Changing a nanobody against ParE, one variant at a time

The target is the plasmid stabilization system protein ParE from Propionibacteriaceae.

Target sequence: MSRPLHYSPEALAQLDELEIYLVERAGPRIADAYLDRLLAYCDRLAEDPIVGHHRDDLLPGLMTRVFEKSRVVCFLQTSSGVHVIAIYGSGQDWEHHLRDSAP

Starting nanobody, numbered sequentially along the chain: QVQLVESGGGLVQAGGSLTLSCVASGRTDSIKVMGWFRQAPGKEREFVAAIRWSSGDTNYADSVKGRFTISRDDAKNTVYLQMNSLKPEETAVYYCAASSSRYEIFLEETFDYWGQGTQVTVSS

The two are predicted to dock like this:
Amino acid sequence: MSRPLHYSPEALAQLDELEIYLVERAGPRIADAYLDRLLAYCDRLAEDPIVGHHRDDLLPGLMTRVFEKSRVVCFLQTSSGVHVIAIYGSGQDWEHHLRDSAP
Amino acid sequence: QVQLVESGGGLVQAGGSLTLSCVASGRTDSIKVMGWFRQAPGKEREFVAAIRWSSGDTNYADSVKGRFTISRDDAKNTVYLQMNSLKPEETAVYYCAASSSRYEIFLEETFDYWGQGTQVTVSS
């Protein structure tokens, strides 16, 4: 049984920026394939078992997973589903950015 | 800008099989996801299956997992839905849909283009 998967506005904006970056760097064919793999990875976060690195120190209930050593996917598991709240580059100072962006 | 034409609908006995096809034409280079939705009489249209065009990764509604298979033929801009072990409650109009977005592919409002629908009737 899959759970609903949702994306925050911030995560969607980051994915849009990533697409632009990848098209410029590697062209549309490579960008399309990468983004599809990343988003398929995210789809599977909502499947059993839900596994990730727990980061309650950053945000209560936060989990993270690393995709292909390149992206850190930040998500919350709730009773209503899995919510992807951010996607950062692995070399980004994403922990600091996430603390500043928290409400 | 993108036209979707379904085919393959019809009448089938419960437990039987049917394959739907959907051909995309026009400005198809922007399509990121194709999928199938269905609407039974008096019901809301519901997600059935989707395929991510570049990777081939698939998603299915829980009610059809293990019985339905979505696939694609990139050269023909065609998506297929193989439906096995059909049940009478799967009687519906099946719609092909396409999206220029890779996100939230389970939601019908995310899909930009829709076919006219093809009737599938499963008799008991």

All structures and binding effects described here come from computation, not measurement.

Q: What happens when the nanobody's Arg52 goes to Gly in CDR2 and its Tyr103 to Phe in CDR3?

A: Predicted affinity falls. The replacements remove a positively charged side chain and a hydroxyl group, but neither the starting design nor the variant settles reliably on the target. There are no contacts to compare, and neither replacement can be singled out. The starting sequence remains the working design.

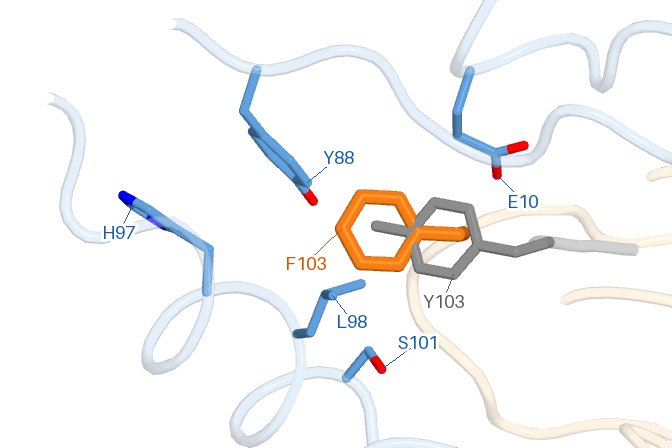
Tyr103 to Phe near the target's Glu10, Tyr88 and His97, with the old binder laid onto the new pose; old side chains are gray, new ones orange and target residues blue. The close-ups each come from a single predicted structure, whose polar contacts are dashed; the text goes by what most predictions agree on, which may be fewer bonds.

Q: What about changing only Arg52 to Gln?

A: This variant is predicted to bind more weakly and is dropped. Glutamine is long and polar but lacks arginine's charge. That charge may matter, although the binder's placement is too uncertain before and after to show a partner for it.

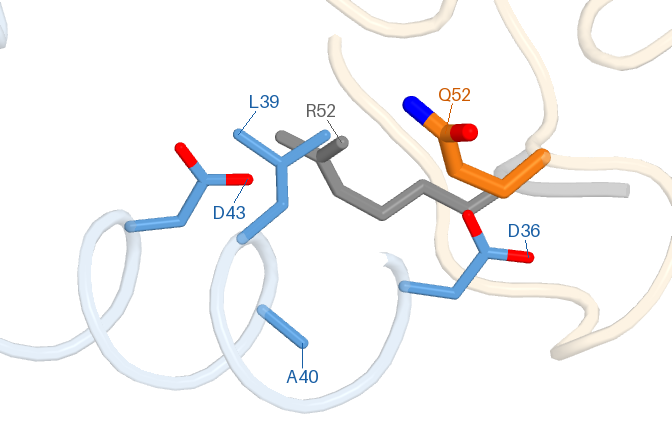
Arg52 to Gln, with the target's Asp36, Leu39, Ala40 and Asp43.

Q: How does Arg52 to Leu compare with the working design?

A: Again, predicted affinity falls, with no trustworthy pose to explain it. A neutral polar side chain and a hydrophobic one have both done worse than arginine, which hints that the positive charge or long reach is useful. Arg52 stays.

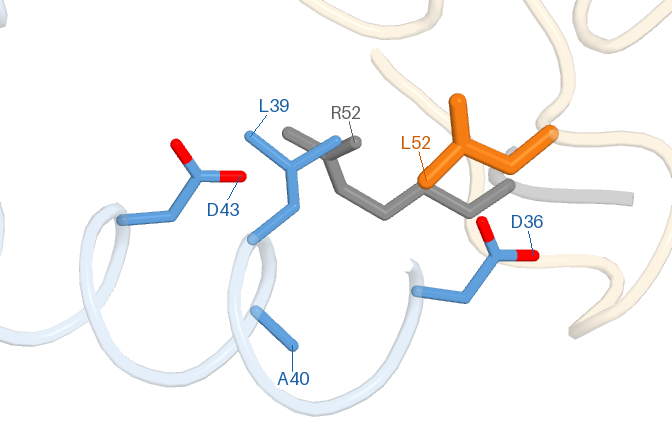
Arg52 to Leu beside the target's Asp36, Leu39, Ala40 and Asp43.

Q: What does Ser55 to Asp do, further along CDR2?

A: It lowers predicted affinity, so the serine is kept. A small neutral side chain becomes a negatively charged one, but with the binding position still unresolved, contacts offer no explanation.

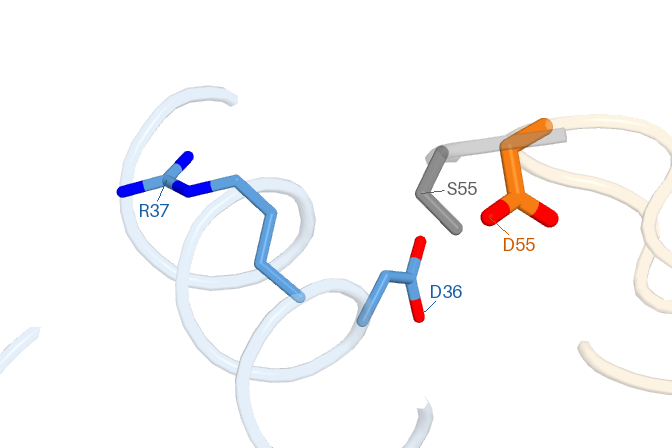
Ser55 to Asp, with the target's Asp36 and Arg37.

Q: What is the effect of Trp53 to Glu, also in CDR2?

A: Predicted affinity stays about level. The working design has no dependable pose, and in the variant the glutamate only grazes the target's Asp36. Two acidic side chains have little to offer each other, and the replacement is not adopted.

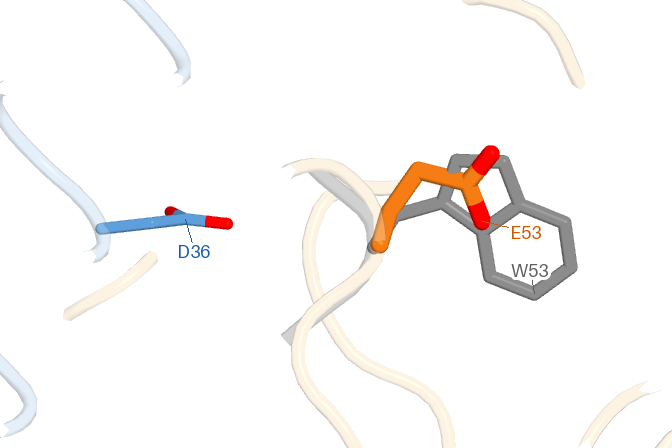
Trp53 to Glu near the target's Asp36.

Q: And Trp53 to Asn?

A: There is again little change in predicted affinity. The smaller, neutral asparagine also just brushes the target's Asp36. Three quite different side chains score alike, suggesting that this one contributes little in the starting design. Trp53 remains.

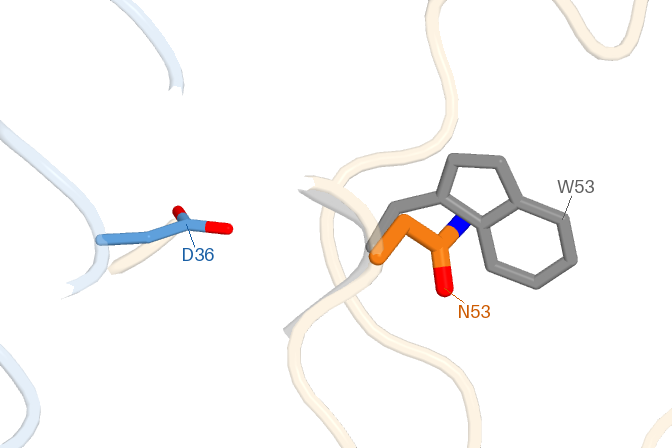
Trp53 to Asn near the target's Asp36.

Q: What comes of Tyr103 to Val in CDR3?

A: Predicted affinity rises sharply, and this variant becomes the working design. Where the tyrosine version had no reliable placement, the valine rests against Tyr7 on a strand of the target and Leu12 and Leu39 on its helices. These side chains form a hydrophobic patch that suits a compact, branched residue. A plausible reading is that tyrosine is too bulky to sit there, whereas valine lets the nanobody settle.

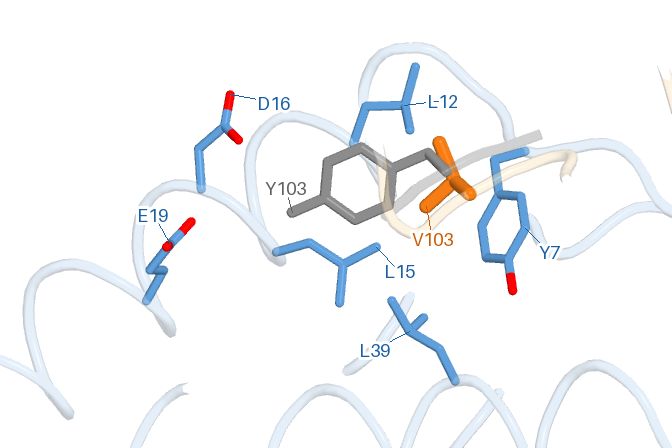
Val103 in place of Tyr, with the target's Tyr7, Leu12 and Leu39 among the residues drawn.

Q: With Val103 in place, how do Arg52 to Asp and Asn59 to Met fare together?

A: The pair brings a large fall in predicted affinity and is discarded. In the working design, Arg52 lies along the target's Asp36, Leu39 and Ala40 and forms a salt bridge with Asp43. The binder's Asn59 touches and hydrogen bonds to that same Asp43. The variant no longer has a dependable pose.

Aspartate at 52 would put negative charge near an acid, and methionine cannot supply asparagine's hydrogen bond. Either could be responsible, though the salt bridge offers a likely reason why the earlier replacements of Arg52 also lost ground.

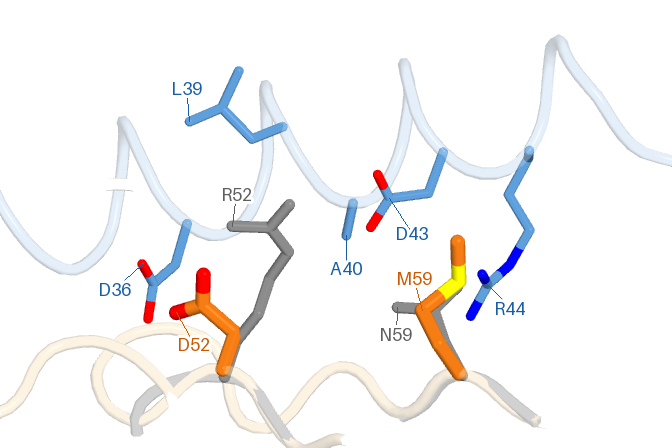
Arg52 to Asp and Asn59 to Met, laid onto the earlier design's pose near the target's Asp36, Asp43 and Arg44.

Q: What does Ser54 to Val do in CDR2?

A: Predicted affinity rises, and Val54 joins the working design. The serine touches the target's Asp32 and makes a backbone hydrogen bond to Asp36. Valine keeps both interactions and also reaches the neighboring Ala33. Since the hydrogen bond comes from the backbone, the side chain is free to change, and the gain probably comes from covering more of the helix.

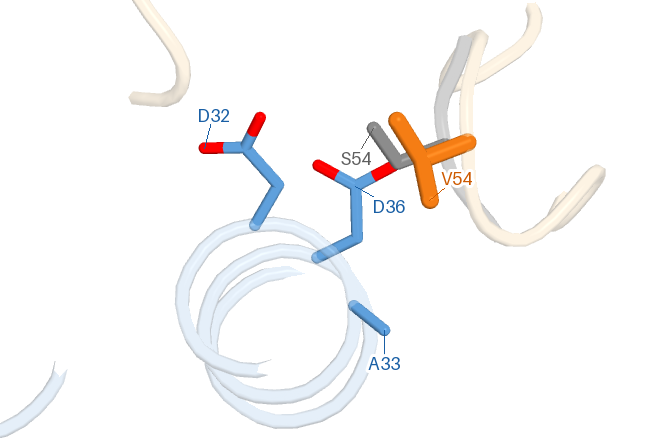
Ser54 to Val, with the target's Asp32, Ala33 and Asp36.

Q: What follows from Glu104 to Trp together with Phe106 to Asp in CDR3?

A: Predicted affinity falls steeply, and both are left behind. Glu104 only skims the target's Leu5, His6 and Tyr7, while Phe106 presses against Met1 and Asp43. After the replacements, the binder cannot be placed with confidence. Aspartate at 106 would trade ring packing for repulsion from Asp43, and tryptophan at 104 might crowd the interface. This variant cannot separate the two effects.

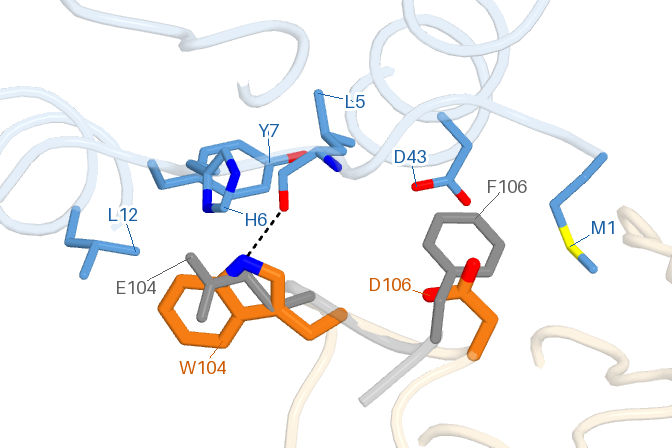
Glu104 to Trp and Phe106 to Asp, with target residues including Met1, Tyr7 and Asp43.

Q: Back in CDR2, what is the result of Val54 to Phe?

A: Predicted affinity rises, and Phe54 is carried forward. The backbone hydrogen bond to the target's Asp36 persists, while the packing shifts from Asp32 and Ala33 to Asp32 and Asp36. Those aspartates sit one helical turn apart, and a broad ring can plausibly cover the carbon portions of both. Even an acidic surface offers something to pack against.

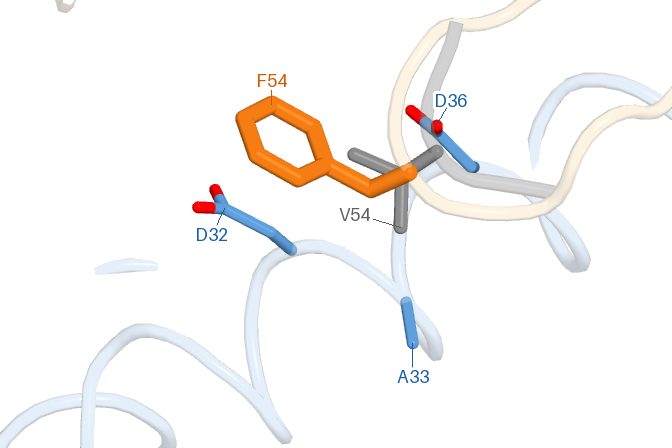
Val54 to Phe beside the target's Asp32, Ala33 and Asp36.

Q: What happens with Ser99 to Ala and Thr110 to Gly, both in CDR3?

A: Together they raise predicted affinity, and both enter the working design. Neither position keeps a lasting contact with the target, before or after. The visible change is elsewhere, as the binder's Trp53 gains a backbone hydrogen bond to the target's Asp36. Smaller side chains may let the loops settle differently, but that is an inference, and the gain cannot be assigned to either replacement alone.

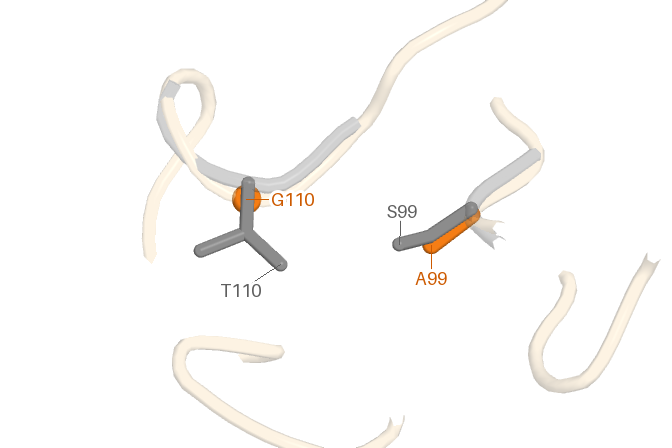
Ser99 to Ala and Thr110 to Gly, with no target residue close enough to be drawn.

Q: How does Ser55 to Asp fare in the current working design?

A: Predicted affinity falls a long way, so Ser55 stays. The serine nestles against the target's Asp36 and hydrogen bonds to it through the backbone, while the aspartate variant has no reliable pose. Placing one carboxylate so close to another is the likely problem, and it would fit the loss from this same replacement in the starting design.

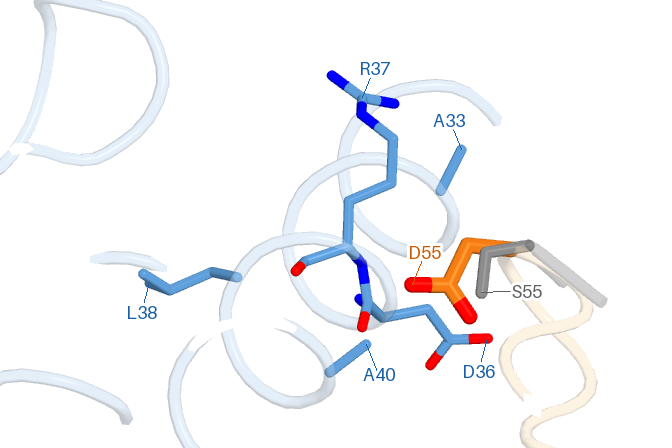
Ser55 to Asp, laid onto the earlier design's pose near the target's Asp36, Arg37 and Ala40.

Q: What does Arg102 to Gln do in CDR3?

A: It causes a large fall in predicted affinity and is not kept. Arg102 forms salt bridges with the target's Glu19, Asp32 and Asp36, hydrogen bonds to the backbone of Asp32, and lies against Leu35 and Leu39. The shorter, uncharged glutamine holds no steady contact at all.

Other contacts shift too. The binder's Trp53 loses its backbone bond, Ser55 exchanges packing on Asp36 for a hydrogen bond, Lys32 touches the target's Asp32, and the binder's Asp57 comes close to the like-charged Asp43. Arginine appears to anchor the interface, with its stem on the leucines and its tip among the acids.

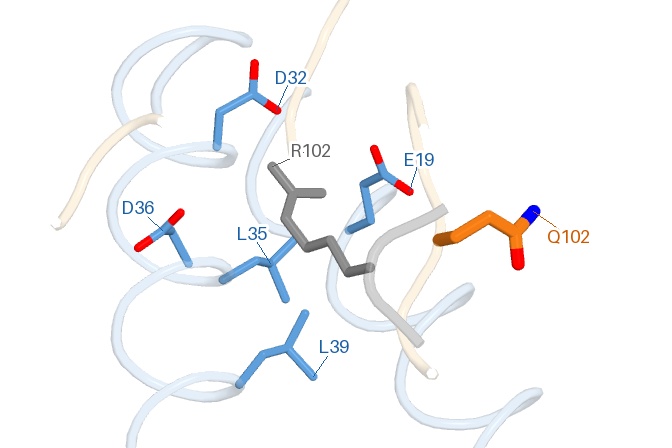
Arg102 to Gln, with the target's Glu19, Asp32, Leu35, Asp36 and Leu39.

Q: What about Thr58 to Tyr in CDR2?

A: Predicted affinity falls, and the working design keeps threonine. Thr58 makes a backbone hydrogen bond to the target's Arg44, which the tyrosine hardly contacts. Next door, the binder's Asn59 loses its hydrogen bond to the target's Asp43. The larger side chain may displace this stretch of the loop, a reminder that even backbone bonds can depend on the side chain.

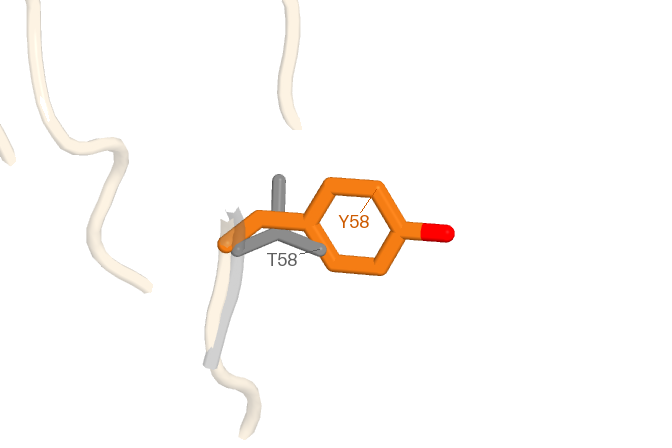
Thr58 to Tyr, with no target residue near enough to be drawn.

Q: How does Arg102 to Tyr turn out?

A: Predicted affinity falls heavily, so Arg102 is retained. Tyrosine still lies against the target's Leu35 and Leu39 and hydrogen bonds to Asp32, but it cannot form arginine's salt bridges. Elsewhere on the binder, Trp53 loses its backbone bond and Asn59 its packing on Asp43. Ser55 gains a hydrogen bond to Asp36, and Asp57 pairs with the target's Arg44 while approaching the acidic Asp43.

Glutamine gives up the packing and tyrosine preserves it, yet both lose badly. The missing positive charge is the most likely shared cause.

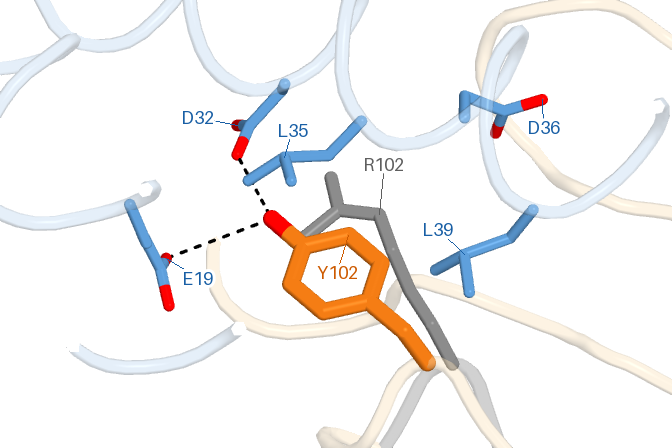
Arg102 to Tyr, with the target's Glu19, Asp32, Leu35, Asp36 and Leu39.

Q: What is the effect of Asn59 to His?

A: The variant has lower predicted affinity and is set aside. Asn59 touches the target's Asp43 and hydrogen bonds to both Asp43 and Arg44. Histidine keeps the Asp43 interactions, gives up the Arg44 bond, and adds packing on Ala40 and a hydrogen bond to Glu47. The binder's Asp57 also gains a salt bridge with Arg44. These contacts do not readily explain the loss, though asparagine's link across Asp43 and Arg44 may be the better fit.

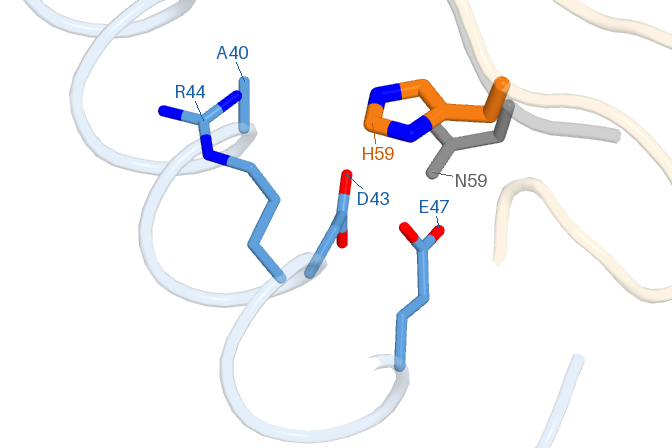
Asn59 to His, with the target's Ala40, Asp43, Arg44 and Glu47.

Q: What happens with Phe54 to Ser, the residue it started as?

A: Predicted affinity falls, and Phe54 stays. Serine keeps the contact with the target's Asp32 and the backbone bond to Asp36 but no longer packs against Asp36. The binder's Trp53 loses its backbone bond as well, and Arg102 loses both its bond to the Asp32 backbone and its contact with Leu39. The ring therefore seems to support neighboring interactions, consistent with the earlier progression from serine to valine to phenylalanine.

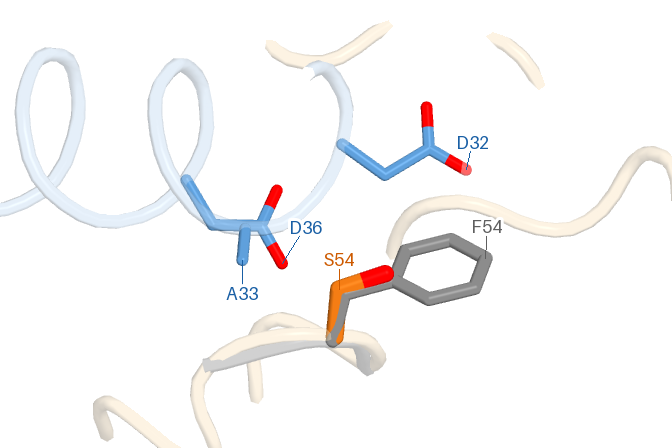
Phe54 to Ser, with the target's Asp32, Ala33 and Asp36.

The best design overall carries Ser54 to Phe, Ser99 to Ala, Tyr103 to Val and Thr110 to Gly. Its predicted affinity is far above that of the start, and its interface is modelled with confidence.

Final sequence: QVQLVESGGGLVQAGGSLTLSCVASGRTDSIKVMGWFRQAPGKEREFVAAIRWFSGDTNYADSVKGRFTISRDDAKNTVYLQMNSLKPEETAVYYCAAASSRVEIFLEEGFDYWGQGTQVTVSS

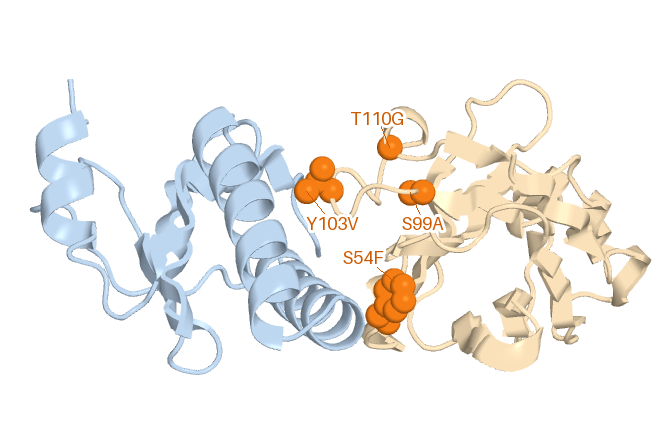
The whole final complex, with the target pale blue, the binder pale orange and side chains that differ from the start as orange spheres.

On this target, the predictions favor a binder that meets an acidic helical face with positive charge and covers the hydrophobic patch beside it. In CDR3, they favor arginine at 102, reaching the target's Glu19, Asp32 and Asp36, and a compact hydrophobic valine at 103, against Tyr7 and Leu12. The binder's Phe106 adds packing on Asp43, and its Lys32 in CDR1 pairs with the target's Asp32. Alanine at 99 and glycine at 110 are favored as a pair, apparently indirectly.

In CDR2, the predictions favor arginine at 52 for the target's Asp43, a broad ring at 54 over Asp32 and Asp36, and a small neutral serine at 55. The backbone of binder residues 53 to 55 bonds to Asp36, while Thr58 and Asn59 hold Arg44 and Asp43. They weigh against removing either arginine, enlarging 58 or 59, shrinking 54, restoring tyrosine at 103, and putting an acid beside the target's aspartates, most clearly at 55.